# Nanobody design against ribonuclease VapC

Target, bacterial ribonuclease VapC: MASAANGLLVIDTDVLIDYLRDQPLAVAFLEGCDQPLAASVVSIAELYVGVREGVERQRLDAFVSAFEVLPLEKEAAMKAGLLRRQYGRSHGTGLADALIAASVQAGGATLATLNRRHFPMLANVLVPYAKGG

Starting nanobody, numbered sequentially along the chain: EVQLQASGGGLVQAGGSLRLSCAASGSVSRIQSMAWYRQSPGKERELVAKSFLVRTKYADSVKGRFTISNDAAKNTVDLQMNSLKPEDTAVYYCNAKVGLRYGGRYTTEDVWGQGTQVTVSS

Predicted starting complex, target first:
């Protein structure tokens, strides 16, 4: 597998959630990665929306600490708005998707996601597994 | 440069406990996995315990007796070894897969600590 220009593999929220729920394919994918793993601040925010306090929260805090964290700078945020406007209707690209995409572009990284359709603006997208039978 | 410093080995009687500690030093990095391996004379190095992200796995021979813990904020991994048996005698090595940054590029490296001797007498 060819690595991204900066070497990072950014893991989209859907894959992170699958891993945290012990989905076997997500676990195998992440445990088999030799690339440095990263997550966008947008994905981190999405994970914390649903977390319950206590043990679940402590586990999530530990999980997030293991990733390189992609920041969201002003320029990337501006670009994300324009990407959402351009691709929202045609490709289902939500604002969160657009923010993640802009951050990935700014860092020169590869995105791993199950929703390739939402990311037409990215040249290199890895779809690591399919959950259908 | 990243280095691992292992400590905590020693001589202990069967049934006793030891706690091994492995500290990473160097530039701030993201540790993706940390593991303990062991090697007895004349045998291959074997995995004892591994922590990857928030999941752990153990060799069958140590399940229920050993506990690995990883503190990514402190870049340390500990191995609490309880109910030690003579067959646990070995040199124990810590290993980490760490994320590093070189001139705007990111890589991962496997880093190994120097071994620490654990001797369990009957």
């Amino acid at each position: 597998m060819a690595s991204a220009a900066n070497g990072l593999l950014v893991i989209d929220t859907d894959v992170l959630i699958d891993y945290l729920r012990d989905q076997p394919l997500a676990v195998a994918f992440l445990e088999g990665c030799d690339q440095p793993l990263a997550a966008s601040v947008v994905s981190i925010a999405e994970l914390y929306v649903g977390v319950r306090e206590g043990v679940e929260r402590q586990r999530l805090d530990a999980f997030v600490s293991a990733f390189e964290v992609l920041p969201l700078e002003k320029e990337a945020a501006m670009k994300a708005g324009l990407l959402r406007r351009q691709y929202g209707r045609s490709h289902g690209t939500g604002l969160a998707d657009a923010l993640i995409a802009a951050s990935v572009q700014a860092g020169g990284a590869t995105l791993a996601t199950l929703n390739r359709r939402h990311f037409p603006m990215l040249a290199n997208v890895l779809v690591p597994y399919a959950k259908g039978g | 440069e990243v280095q691992l410093q292992a400590s905590g080995g020693g001589l202990v009687q069967a049934g006793g406990s030891l706690r091994l500690s492995c500290a990473a030093s160097g530039s701030v990095s993201r540790i993706q996995s940390m593991a303990w391996y062991r090697q007895s004379p004349g045998k291959e190095r074997e995995l004892v315990a591994k922590s990857f992200l928030v999941r752990t796995k153990y060799a069958d021979s140590v399940k229920g007796r050993f506990t690995i813990s990883n503190d990514a904020a402190k870049n340390t991994v500990d191995l609490q070894m309880n109910s030690l048996k003579p067959e646990d005698t070995a040199v124990y090595y810590c290993n980490a897969k760490v994320g590093l940054r070189y001139g705007g590029r990111y890589t991962t490296e496997d880093v190994w600590g120097q071994g620490t001797q654990v001797t369990v007498s009957s």

All structures and binding changes described here are computed predictions, not measurements.

## Round 1: Arg105Lys

Arg105Lys in CDR3 ranks about level with the starting design, which remains the parent. Arginine hydrogen-bonds to the backbone of target Ala5, whereas lysine only grazes target Asn6. That bond seems to contribute little here.

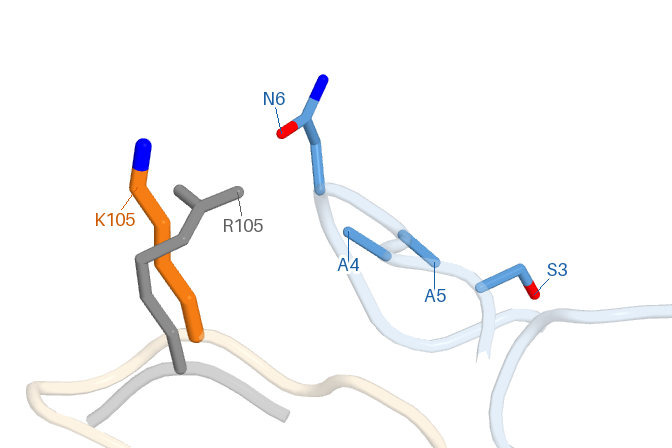
Arg105Lys near target Ala5 and Asn6, with the old side chain gray, the new one orange and target residues blue. The close-ups each come from a single predicted structure, whose polar contacts are dashed; the text counts only contacts that most of the models share.

## Round 2: Arg30Pro and Ile31Val

This CDR1 pair ranks better and becomes the parent. Pro30 gives up arginine's hydrogen bond to the backbone of target Phe67 but still packs against target Ala66, Phe67 and Glu68. Val31 loses isoleucine's faint touch on Ala66. Proline may stiffen the loop in a useful shape, though neither mutation can be credited alone.

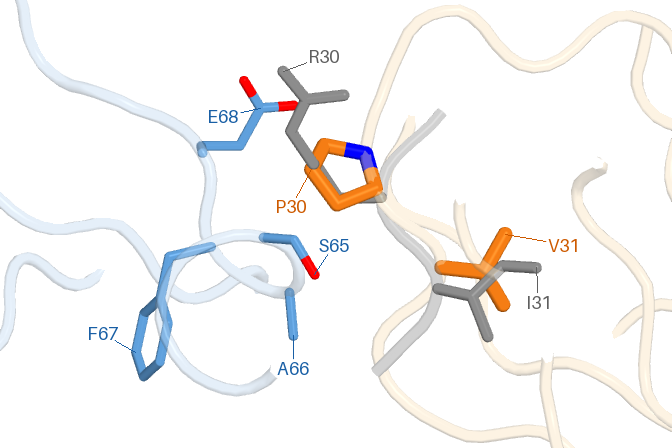
Arg30Pro and Ile31Val beside target Ala66, Phe67 and Glu68.

## Round 3: Lys97Arg

The ranking is essentially unchanged by Lys97Arg in CDR3, and lysine stays. Both side chains form a salt bridge with target Asp34. Arginine adds a hydrogen bond to the backbone of target Cys33, without evident benefit.

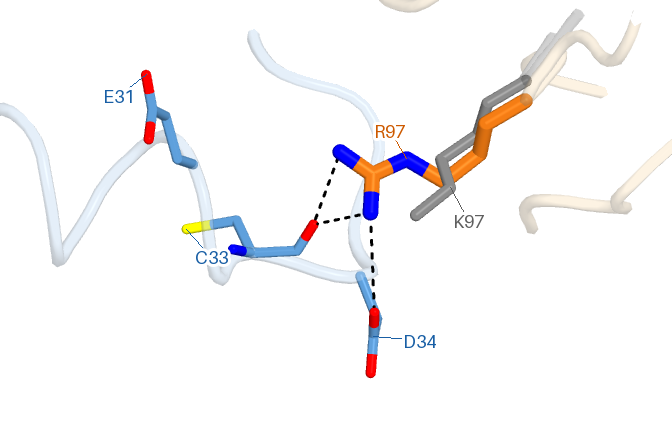
Lys97Arg near target Cys33 and Asp34.

## Round 4: Gln32Arg and Tyr106Phe

Together, Gln32Arg in CDR1 and Tyr106Phe in CDR3 rank worse. Arg32 trades glutamine's hydrogen bond to the backbone of target Leu37 for bonds to the backbone of the Cys33–Gln35 loop. Phe106 preserves tyrosine's main-chain bond with target Asn6 and most of its packing. The binder also loses its Lys97 salt bridge and the Ser29 hydrogen bond to target Glu68.

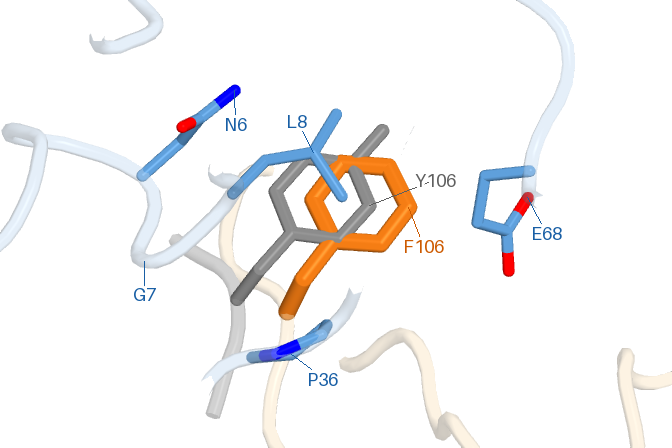
Tyr106Phe among target Asn6, Leu8, Pro36 and Glu68.

## Round 5: Leu53Ile and Tyr106Asn

The design with Leu53Ile and Tyr106Asn ranks far worse. In CDR2, Leu53 fills a hydrophobic patch formed by target Tyr19, Leu30, Phe63 and Phe67. Isoleucine, branched closer to the backbone, loses Tyr19 and Leu30 and picks up Ala66. The small, polar Asn106 keeps the main-chain bond but no longer reaches target Leu8. Lost hydrophobic packing at either site could explain the drop.

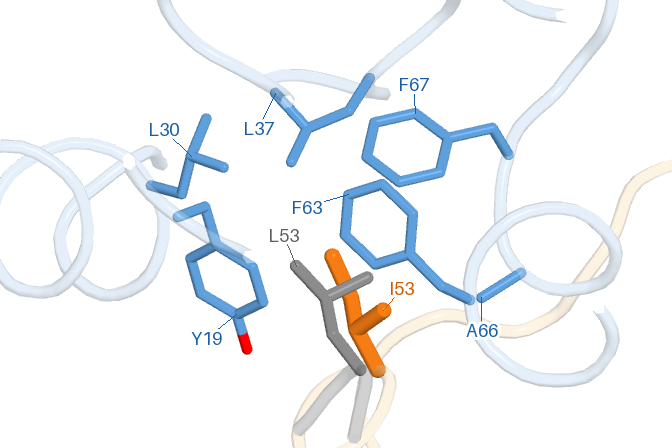
Leu53Ile against target Tyr19, Leu30, Phe63 and Phe67.

## Round 6: Gln32Arg

On its own, Gln32Arg also ranks worse, so it could account for round 4. Arginine again bonds to the target's Cys33–Gln35 backbone in place of Leu37. Binder Ser29 loses its bond to target Glu68, and binder Thr108 its packing on target Gln35. Glutamine's shorter reach appears to suit this site, and additional hydrogen bonds do not compensate.

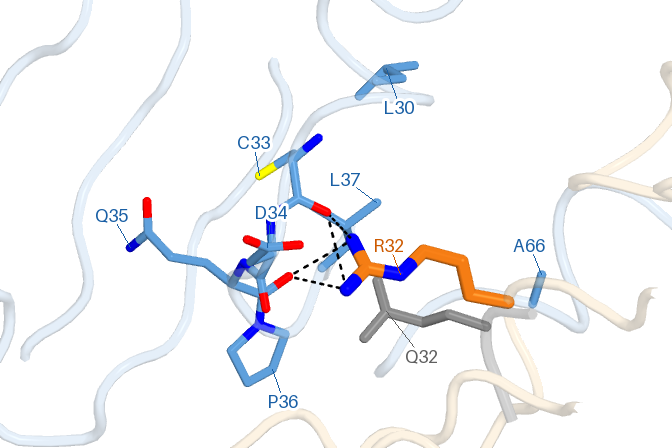
Gln32Arg beside target Cys33, Asp34, Gln35 and Leu37.

## Round 7: Arg55Lys and Tyr106Ser

Combining Arg55Lys with Tyr106Ser gives a design that ranks worse. Arg55 in CDR2 lies against target Tyr19 and Val27 and forms salt bridges with Asp22 and Glu31. Lysine keeps the packing and the Asp22 bridge, but loses Glu31 and sits near the like charge of target Arg59. Ser106 retains only target Pro36, losing even the main-chain bond to Asn6. Either change could be responsible.

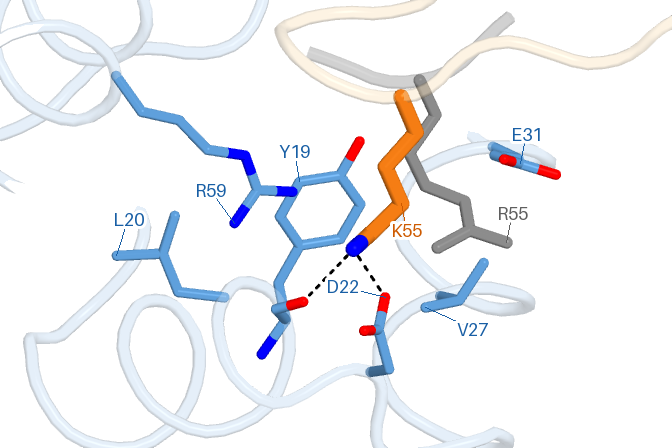
Arg55Lys among target Tyr19, Asp22, Glu31 and Arg59.

## Round 8: Arg55Phe

Arg55Phe ranks worse than the parent. The ring packs on target Tyr19 and Asp22 but cannot form salt bridges, and binder Pro30 and Val54 lose some packing too. With round 7, this suggests that the site favors arginine's broad, charged tip, which can span target Asp22 and Glu31.

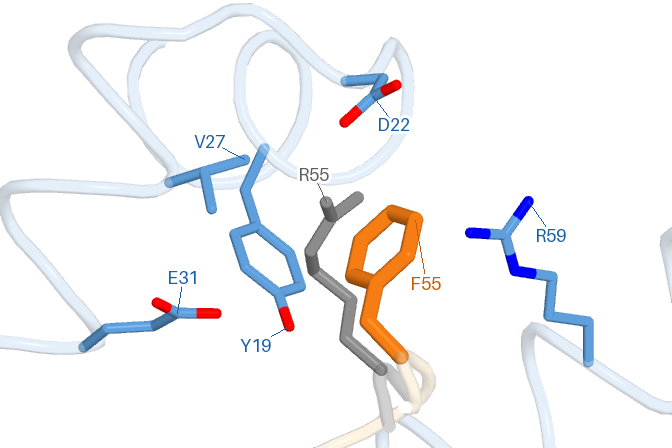
Arg55Phe near target Tyr19, Asp22 and Glu31.

## Round 9: Pro30Phe and Phe52Met

With Pro30Phe and Phe52Met, the nanobody ranks worse. Phe30 reaches target Pro36 but leaves Phe67. In CDR2, Met52 keeps the bond from its backbone to target Tyr19 and its contact with Glu31, but loses phenylalanine's packing on target Leu30. Each gives up a hydrophobic partner, and their effects cannot be separated.

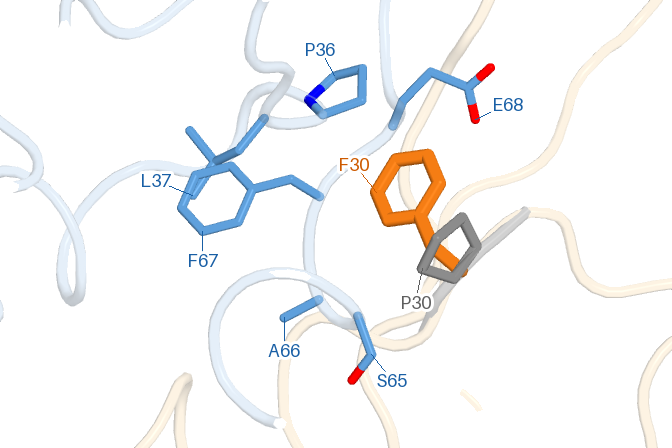
Pro30Phe near target Pro36, Ala66, Phe67 and Glu68.

## Round 10: Phe52Asn

The single mutation Phe52Asn ranks far worse. Asparagine hydrogen-bonds to the backbone of target Glu31, but the Leu30 packing and the bond to Tyr19 disappear. Next door, binder Leu53 loses target Phe67. The phenyl ring probably both covers Leu30 and helps seat CDR2 on the hydrophobic patch.

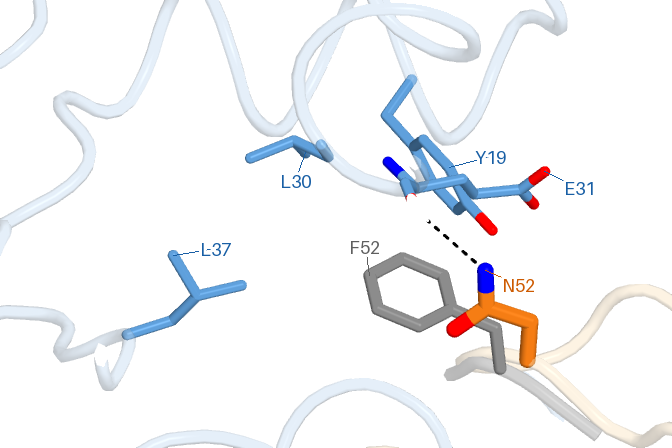
Phe52Asn beside target Tyr19, Leu30 and Glu31.

## Round 11: Phe52Trp and Leu53Ile

These neighboring CDR2 mutations rank worse. Trp52 keeps the bond to target Tyr19 and adds one to the Glu31 backbone, yet misses Leu30. Ile53 contacts only target Phe63 and Ala66. Neither residue now covers Leu30, which suggests that shape matters here as well as hydrophobicity.

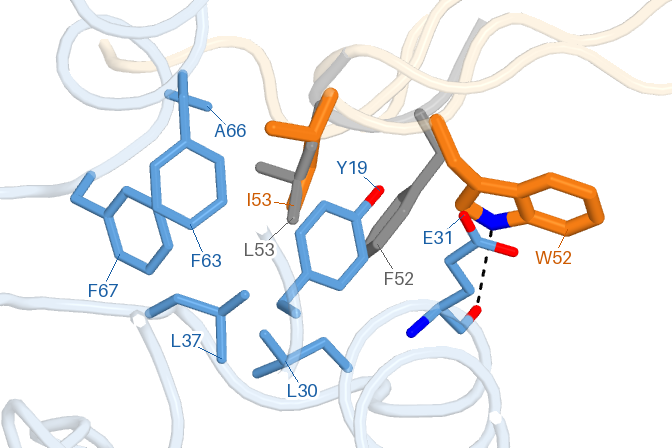
Phe52Trp and Leu53Ile facing target Tyr19, Leu30, Glu31 and Phe63.

## Round 12: Pro30Arg and Val54Ile

Restoring Arg30 alongside Val54Ile in CDR2 ranks worse. Arginine regains its bond to the backbone of target Phe67 but lacks proline's packing on Ala66. Ile54 keeps valine's contacts with target Arg59, Ala62 and Phe63 and adds Tyr19. The result fits a preference for Pro30, although a cost from the larger Ile54 remains possible.

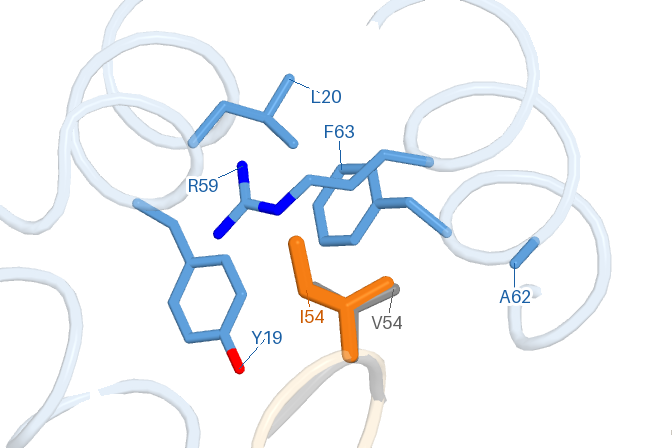
Val54Ile among target Tyr19, Arg59, Ala62 and Phe63.

## Round 13: Gly99Thr

Gly99Thr in CDR3 ranks better and is carried forward in the new parent. Glycine only skims target Pro36, while threonine packs against its ring. The added surface, perhaps with a less flexible loop, apparently outweighs the loss of binder Ser29's bond to target Glu68.

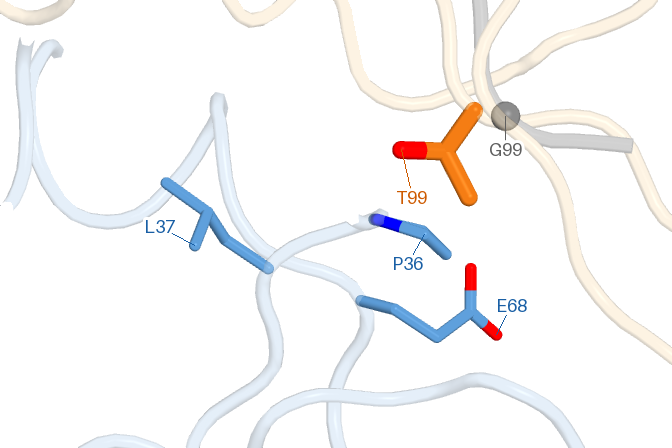
Gly99Thr next to target Pro36.

## Round 14: Pro30Gly

Replacing Pro30 with glycine ranks worse. The packing on target Ala66, Phe67 and Glu68 vanishes, and binder Gln32 loses its bond to the Leu37 backbone, although Ser29 regains its bond to Glu68. This isolated change supports a role for proline, plausibly in both packing and holding CDR1 in place.

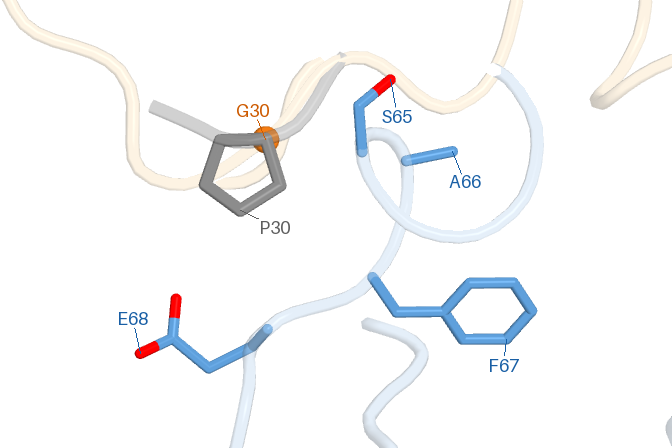
Pro30Gly beside target Ala66, Phe67 and Glu68.

## Round 15: Pro30Tyr and Arg105Tyr

The double tyrosine variant ranks far worse. Tyr30 contacts target Phe67 and Glu68 but not Ala66, and binder Gln32 again loses its bond to Leu37. Tyr105 replaces arginine's hydrogen bonds to the backbone of target Ala4 and Ala5 with packing on Ala5 and Asn6. Disturbance of CDR1 may contribute, but either mutation could carry much of the cost.

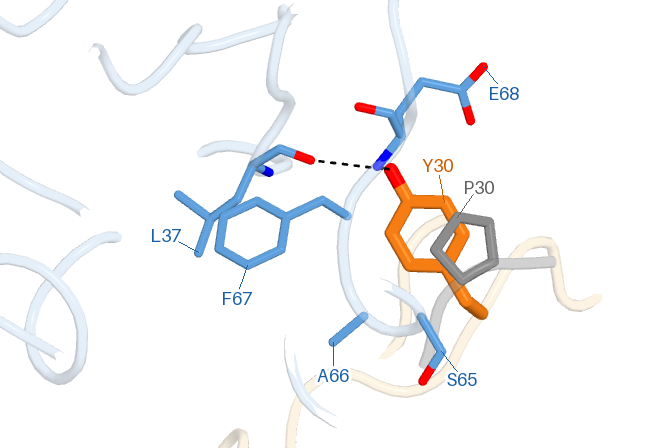
Pro30Tyr near target Leu37, Ala66, Phe67 and Glu68.

## Round 16: Leu53Tyr and Tyr106Thr

Leu53Tyr with Tyr106Thr ranks far worse. The larger, more polar Tyr53 still touches target Tyr19, Phe63 and Phe67 but loses Leu30 and Leu37. Thr106 keeps target Leu8 and Pro36 while losing Glu68 and the main-chain bond to Asn6. Binder Gln32 and Thr99 also lose contacts, with Leu37 and Pro36 respectively, so the disruption extends beyond the mutated sites.

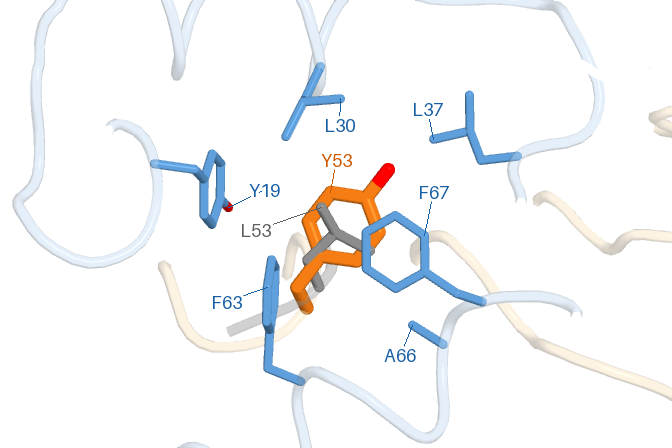
Leu53Tyr among target Tyr19, Leu30, Leu37, Phe63 and Phe67.

## Round 17: Val31Ala and Arg105Lys

The combination of Val31Ala and Arg105Lys ranks worse. Position 31 only brushes the target around Ala66, before and after. Lys105 keeps the bond to target Ala5, loses the one to Ala4 and packs on Asn6. Lysine made little difference in round 1, which hints at a cost from Ala31, but the parent has since changed and the contacts do not settle it.

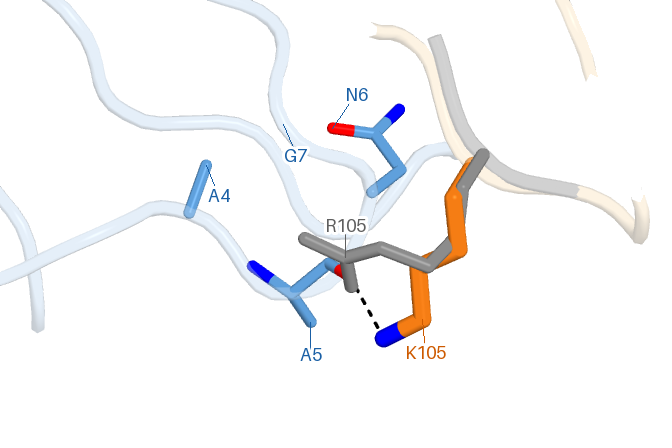
Arg105Lys near target Ala4, Ala5 and Asn6.

## Round 18: Val31Ile and Thr56Leu

Val31Ile with Thr56Leu ranks better, and both are kept. Like valine, Ile31 only grazes target Ser65 and Ala66, and CDR2 position 56 makes no lasting target contact as either residue. Elsewhere, the backbone of binder Leu53 gains a hydrogen bond to target Tyr19, while the Lys97 salt bridge is lost. Direct contacts do not explain the gain, which may come from altered loop shape.

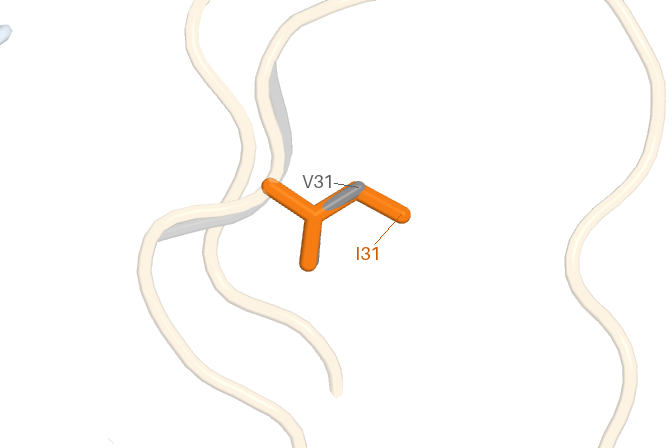
Val31Ile, with no target residue close enough to be drawn.

## The final design

The round 18 design is the best overall. It carries Arg30Pro, Thr56Leu and Gly99Thr, with position 31 back to isoleucine. It ranks far better than the start, and its interface is predicted with confidence.

Final nanobody: EVQLQASGGGLVQAGGSLRLSCAASGSVSPIQSMAWYRQSPGKERELVAKSFLVRLKYADSVKGRFTISNDAAKNTVDLQMNSLKPEDTAVYYCNAKVTLRYGGRYTTEDVWGQGTQVTVSS

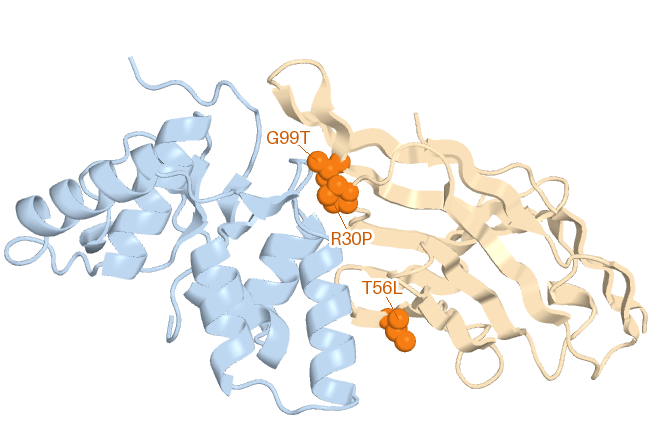
The final complex, with the target pale blue, the binder pale orange and side chains that differ from the start as orange spheres.

## What the predictions favor against VapC

In CDR2, the predictions favor closely fitted hydrophobic side chains: binder Phe52 and Leu53 over target Leu30 and the neighboring Tyr19, Phe63 and Phe67, with Val54 against Arg59, Ala62 and Phe63. Beside them, positive charge suits the target's acidic residues. Binder Arg55 spans Asp22 and Glu31, and Lys57 also pairs with Glu31 in the final model.

In CDR1, compact, rigid Pro30 suits target Ala66–Glu68, and Gln32 supplies a hydrogen bond to the Leu37 backbone. In CDR3, a small side chain such as Thr99 is preferred to glycine against target Pro36. Binder Tyr106 spreads across target Asn6, Leu8, Pro36 and Glu68, making a large ring the safer choice, though this position is never changed alone.

The predictions disfavor glycine at binder position 30, arginine at 32, a small polar residue at 52 and loss of charge at 55. On evidence from paired mutations only, they also discourage bulky rings at 30, isoleucine or tyrosine at 53, and small residues at 106. Extra hydrogen bonds do not reliably improve predicted binding, especially when they come at the expense of packing on target Leu30.